Interviewer: The target is an RlpA-like protein double-psi beta-barrel domain-containing protein from Hymenoscyphus: MQFPECILATLALSLPLASAFSGKATFYEPNGLGSCGQQLTADSGTVALSRSHDGNCGRTVRVNLNGRSVTAKVADACSGCVSDGIDLTKSKFLELGGNTGTASLSVSWDFV

The starting nanobody, numbered sequentially along its chain, is: EVQLVESGGGLVQAGGSLRLSCVASGITLSDRVLAWYRQPPGNERDWVATIRGDRTEYADSVKGRFTVSRDNAKNTLYLQMNSLEPEDTATYYCWDRLDDIWGQGTLVTVSS

Co-folded model of the target and the binder:
């Protein structure tokens, strides 16, 4: 009688509950040194987080909206973001389904 | 009650200049992320410029011609528009990211 498959089924329960954050996503066009020490542009594929998420430089987030998902590397700080609000480089905001006339999107996101 | 009120729009000849104002009441504009958007007649709204702290960002179509600034003493956001082109004809709106508040808009018409 083999219980390794029961252990694998237990692992398939995959209960590391990552609490998704909810907030506004906006876009920006960085041009210069970000708070994580990297030179940034609108095409860097990065995200800026609020101060409540300080200490996450280099981590990757997944941002979800309406069945779309994009990933972005944390590379900057968003001084104007509230709590779980995020600022995406423009290319990532467009990929998520925004356009340049869209001021903000209501998204969910988490670290991956 | 939070309000943003734009003014300073009007008719101007191509090559001319105009300064738009956005006066806030019910909030203090210092430390806020503020932006200008515009909607050309018959077209979708589009982003123009953002100010966040001491940093400014501009759409490519207006870089070098438009300047966004803030006067904290007057609680006012400005958009200085130079070298105006007929393509700049639009209703211009200011936006406050934190409270998601829009002004009513001010019309700019650039004649050739």

Designer: Every structure and binding effect here is computed, not measured.

Interviewer: Is predicted binding worse or better with Val33Leu, in the binder's CDR1?

Designer: Far worse. Val33 rests against the target's Gly80, while the leucine design has no reliable pose. Glycine lets a partner approach its backbone closely, and leucine's shape may not suit that space. Val33 stays.

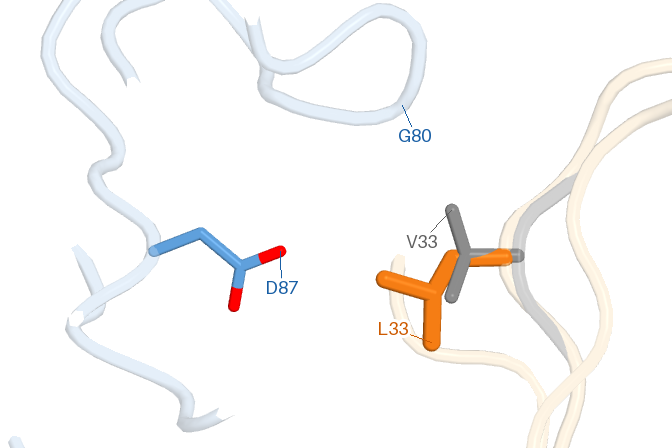
Val33Leu overlaid on the earlier pose near target Gly80 and Asp87, with the old side chain gray, the new one orange and target residues blue. Dashes in these pictures mark polar contacts in a single prediction; the text follows the consensus of the predictions, so the two can differ.

Interviewer: With Arg55Tyr in CDR2, would you expect a stronger or weaker binder?

Designer: Much weaker. Arg55 has no consistent target contact at this stage, yet with tyrosine the complex becomes uncertain. The contacts don't explain why, and arginine remains.

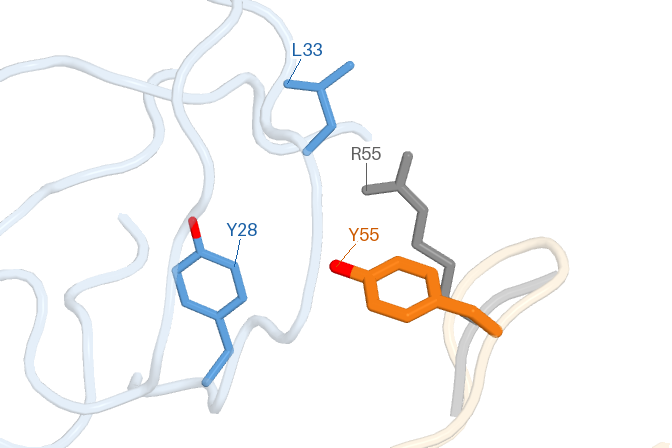
Arg55Tyr with target Tyr28 and Leu33.

Interviewer: Tell me whether Arg97Asp, in CDR3, affects modelled binding.

Designer: It seems to: binding weakens sharply. Arg97 lies against the target's Thr26 and hydrogen-bonds to it, to Lys24 and to the Ile86 backbone. Aspartate yields no dependable pose, probably being too short to span this patch. We keep arginine.

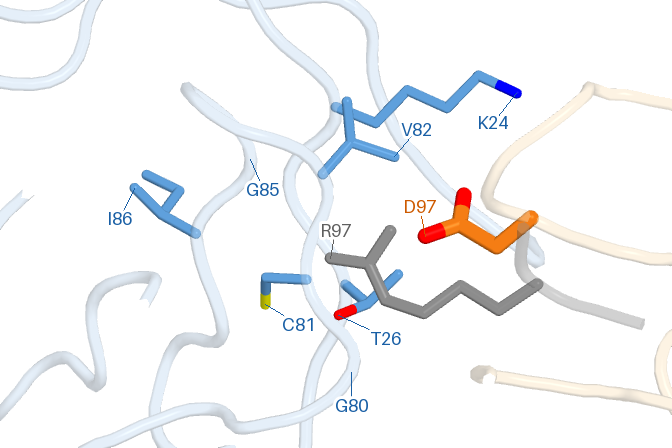
Arg97Asp with target Lys24, Thr26 and Ile86.

Interviewer: Would you expect Arg52His, in CDR2, to loosen the binder's hold?

Designer: Yes, the predicted hold loosens greatly. Arg52 forms a salt bridge with the target's Asp87, whereas histidine, shorter and mostly neutral, hydrogen-bonds to target Ser79. The binder's Arg97 takes up Asp87 but releases the Ile86 backbone, apparently a poor exchange. Arg52 stays.

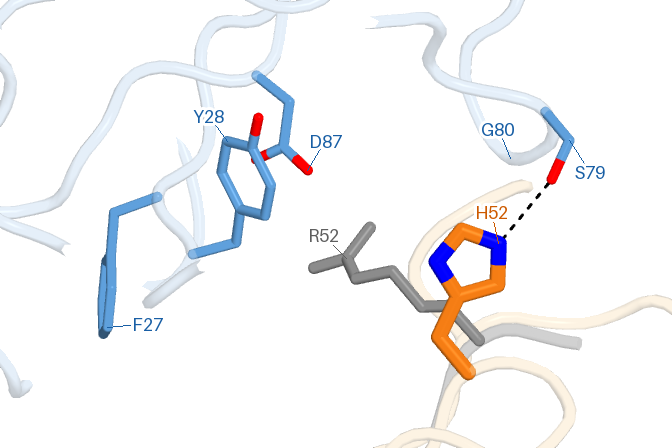
Arg52His with target Ser79 and Asp87.

Interviewer: Is computed binding worse or better with Arg52Tyr?

Designer: Far worse, with no convincing placement on the target. A neutral ring cannot form the salt bridge to target Asp87, which may be why. The starting sequence is still the best design so far.

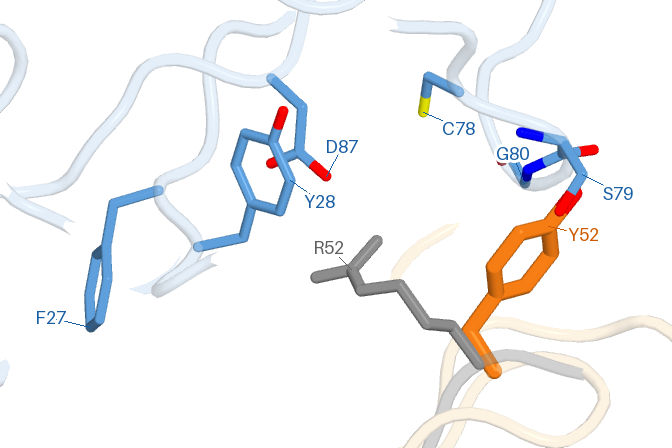
Arg52Tyr overlaid on the earlier pose near target Ser79, Gly80 and Asp87.

Interviewer: Would Val33Ile give a stronger or weaker binder?

Designer: Neither; it's predicted to be comparable. Isoleucine sits against target Gly80 as valine does. The binder's Arg52 adds a hydrogen bond to the target's Phe27 backbone, and Arg97 a salt bridge to Asp87, without clear benefit. Unlike leucine, valine and isoleucine both branch next to the backbone, so that shape may matter. We retain valine.

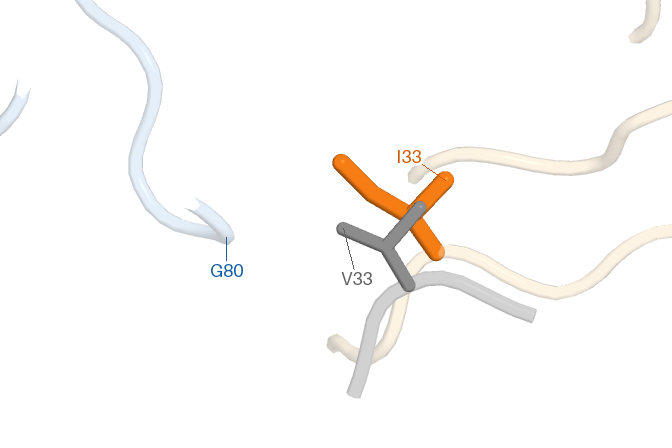
Val33Ile with target Gly80.

Interviewer: Does Glu57Phe, in CDR2, affect predicted binding?

Designer: It seems to: binding improves. Glu57 touches the target's Tyr28 and Glu29 and hydrogen-bonds to the Glu29 backbone. Phenylalanine gives up that bond and lies against Tyr28 and Pro30, while the binder's Arg52 gains packing with target Tyr28 and Cys78 and a salt bridge to Asp76. Aromatic rings pair well with tyrosine and proline, and removing a negative charge beside Glu29 may also help. This becomes the best design so far.

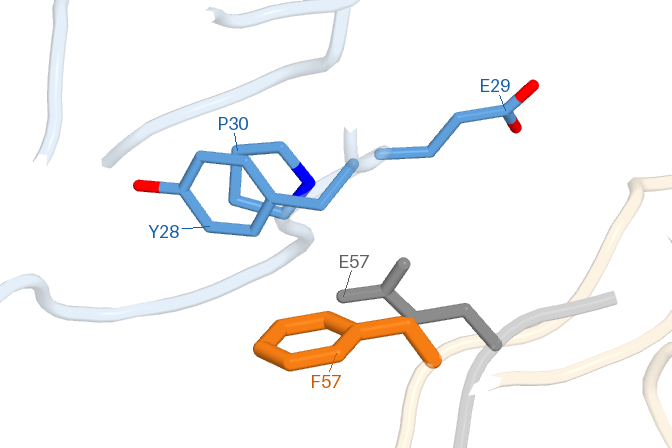
Glu57Phe with target Tyr28, Glu29 and Pro30.

Interviewer: Building on that, would Phe57Val loosen the hold?

Designer: Yes, considerably, in the prediction. Phenylalanine covers target Tyr28 and Pro30, but the valine design finds no settled pose. Valine is hydrophobic too, so it likely lacks the reach or the flat face. Phe57 stays.

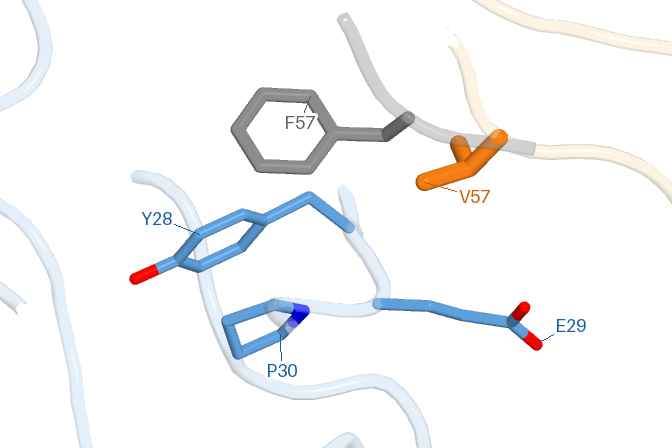
Phe57Val with target Tyr28, Glu29 and Pro30.

Interviewer: Is modelled binding worse or better with Arg52Trp?

Designer: Much worse. Arg52 now bridges to the target's Asp76 and Asp87, hydrogen-bonds to the Ala77 backbone and leans on Tyr28 and Cys78. Tryptophan leaves the binding position unresolved; a bulky, uncharged ring seems ill-suited to this acidic site. Arginine remains.

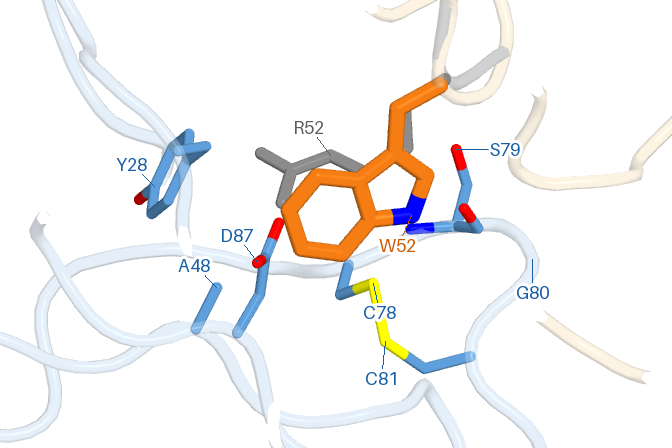
Arg52Trp overlaid on the earlier pose near target Tyr28, Cys78 and Asp87.

Interviewer: With Phe57Tyr, would you predict a stronger or weaker binder?

Designer: Far weaker. Phenylalanine's fit against target Tyr28 and Pro30 gives way to an uncertain pose, though only a hydroxyl is added. That group might be crowded or lack a partner, but the contacts don't say. We keep phenylalanine.

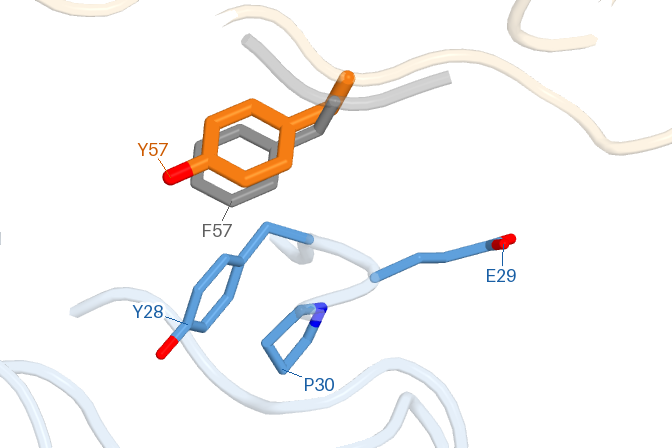
Phe57Tyr with target Tyr28, Glu29 and Pro30.

Interviewer: Tell me whether Arg97Tyr affects computed binding.

Designer: It seems to: binding improves. Tyrosine keeps arginine's packing against the target's Lys24, Thr26 and Cys81, and its main-chain hydrogen bond to Lys24. It loses the side-chain bonds to Thr26 and the Lys24 and Ile86 backbones, but packs against Val82 and bonds to its backbone. The binder's Leu98 also gains a backbone bond to Lys24, while Arg52 lets go of target Tyr28 and Asp76, and Trp95 of Thr26.

Given aspartate's result, this patch appears to want a large side chain that both covers surface and hydrogen-bonds, with no need for positive charge. Tyr97 joins Phe57 in the best design so far.

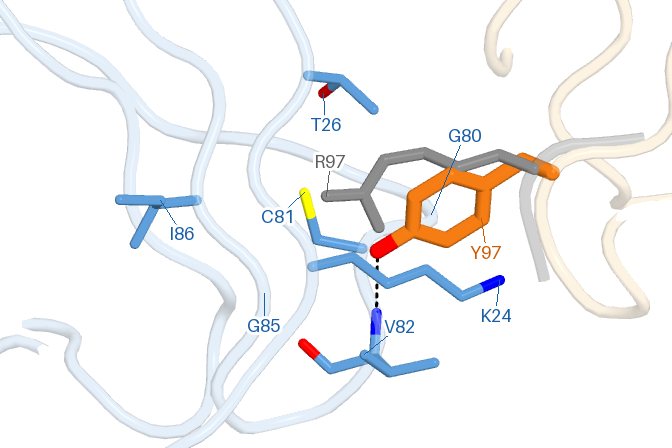
Arg97Tyr with target Lys24, Thr26, Cys81 and Val82.

Interviewer: On that design, would you expect Phe57Ile to loosen the hold?

Designer: Yes, the modelled hold is far looser. Isoleucine still touches target Tyr28, as phenylalanine does, and the binder's Arg52 gains contact with target Gly80, so no lost contact explains it. Perhaps a branched chain meets Tyr28 less well than a flat ring. Phe57 stays.

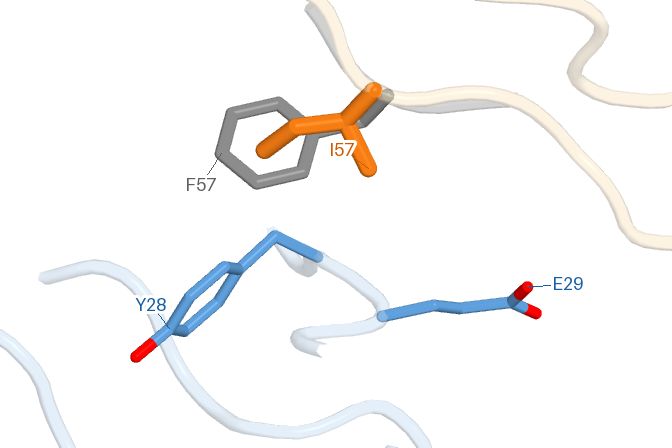
Phe57Ile with target Tyr28 and Glu29.

Interviewer: Is predicted binding worse or better with Asp100Leu, in CDR3?

Designer: Far worse. Asp100 forms a salt bridge with target Lys24 in the starting design and now only grazes it, yet leucine leaves no trustworthy pose. Aspartate may help through longer-range attraction or by shaping the loop, and it is retained.

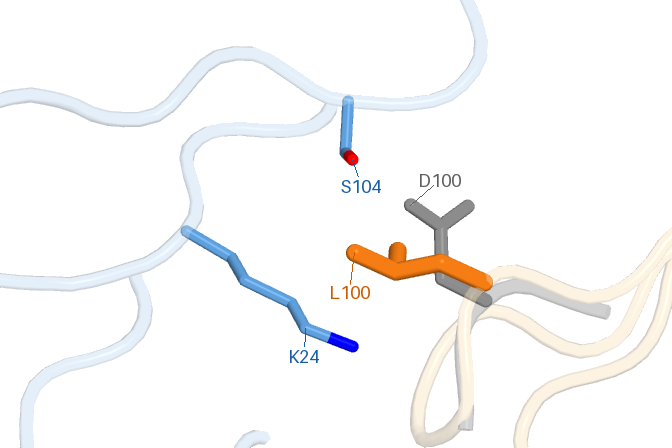
Asp100Leu overlaid on the earlier pose near target Lys24 and Ser104.

Interviewer: Would Arg55Gly make a stronger or weaker binder?

Designer: Much weaker, by prediction. In the best design so far, Arg55 has a salt bridge to the target's Asp76. Glycine cannot supply that and may make the loop floppier; no clear pose emerges. We keep Arg55.

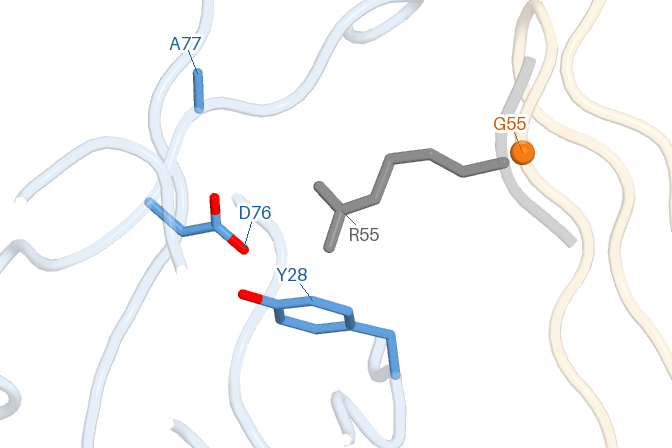
Arg55Gly overlaid on the earlier pose near target Tyr28, Asp76 and Ala77.

Interviewer: Does Arg55Lys affect modelled binding?

Designer: It seems to: binding weakens greatly. Lysine keeps the charge but has no lasting contact with target Asp76 or any other target residue. Arginine's longer reach and broad charged tip may matter. Still, tyrosine fares badly even before that bridge appears, so the bridge is probably only part of the story. Arginine remains.

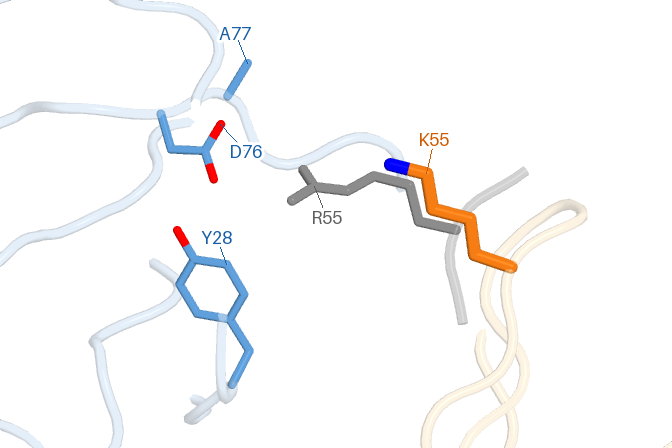
Arg55Lys with target Tyr28, Asp76 and Ala77.

Interviewer: Would you expect Asp100Pro to loosen the hold?

Designer: Yes, it's computed to loosen a great deal. Aspartate's light touch on target Lys24 gives way to an ill-defined complex. Like leucine, proline removes the charge, and it also constrains the backbone, though so faint a contact can't settle the cause. Asp100 stays.

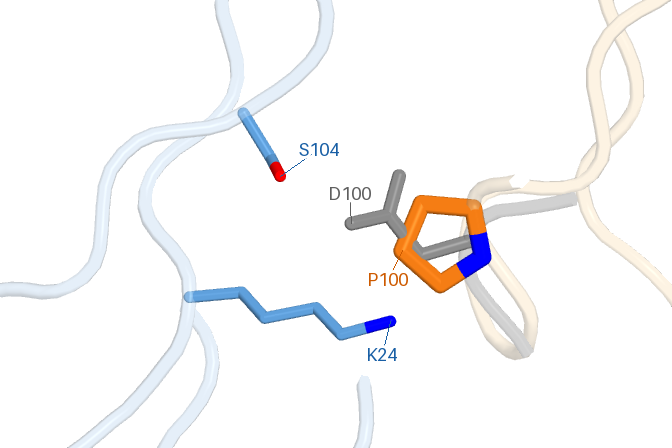
Asp100Pro overlaid on the earlier pose near target Lys24 and Ser104.

Interviewer: Is predicted binding worse or better with Arg52Lys?

Designer: Neither; it's about the same. Lysine loses arginine's packing against target Cys78 and Ser79 but preserves the salt bridge to Asp87. Set beside histidine, tyrosine and tryptophan, this suggests that a positive charge on a flexible chain is what counts. With no clear gain, we keep arginine.

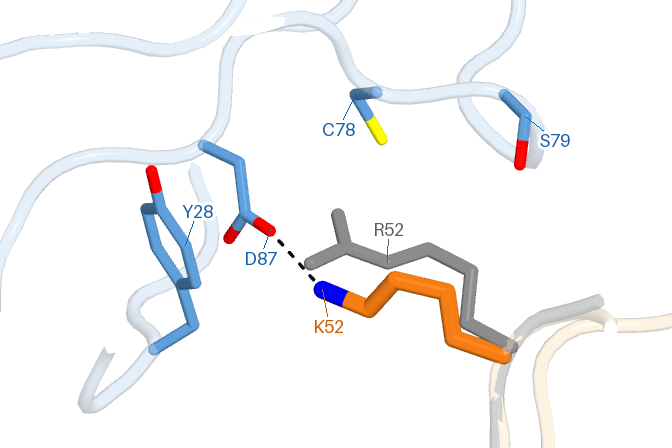
Arg52Lys with target Cys78, Ser79 and Asp87.

Interviewer: Which design is best overall?

Designer: The one carrying Glu57Phe and Arg97Tyr, which has a confidently modelled interface and is predicted to bind far better than the start: EVQLVESGGGLVQAGGSLRLSCVASGITLSDRVLAWYRQPPGNERDWVATIRGDRTFYADSVKGRFTVSRDNAKNTLYLQMNSLEPEDTATYYCWDYLDDIWGQGTLVTVSS

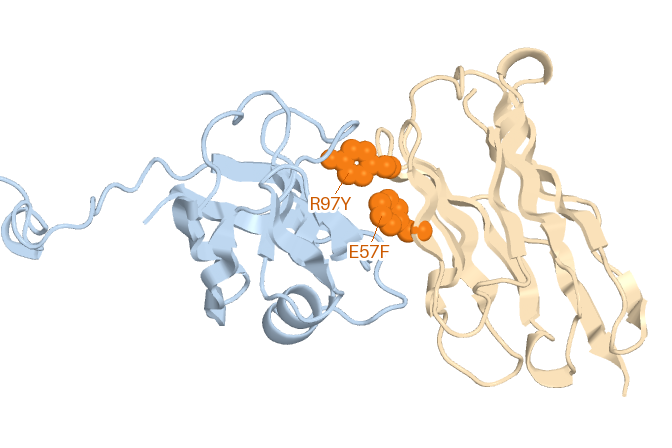
The final complex, with the target pale blue, the binder pale orange and the side chains from Glu57Phe and Arg97Tyr as orange spheres.

Interviewer: What does this target want from a binder?

Designer: The predictions favor two aromatic side chains: phenylalanine at binder position 57, against target Tyr28, and tyrosine at 97, across target Lys24, Thr26, Cys81 and Val82. They favor positive charges facing the target's aspartates: arginine or lysine at 52 for Asp87, and arginine specifically at 55 for Asp76. Position 33 suits valine or isoleucine against target Gly80, and 100 does best as aspartate, near target Lys24.

The binder's framework also carries the modelled interface, though no mutation tests it. Tyr37, Trp95 and Trp102 pack against target Ala103; Trp47 meets Phe27 and Glu29; and Arg45, Asp46 and Trp47 hydrogen-bond to the target's Thr100–Gly101 stretch.

The predictions argue against leucine at 33, rings at 52, replacing Arg55, branched side chains or tyrosine at 57, aspartate at 97, and leucine or proline at 100. Even close chemical relatives can fare very differently, so reach and shape appear to matter alongside charge.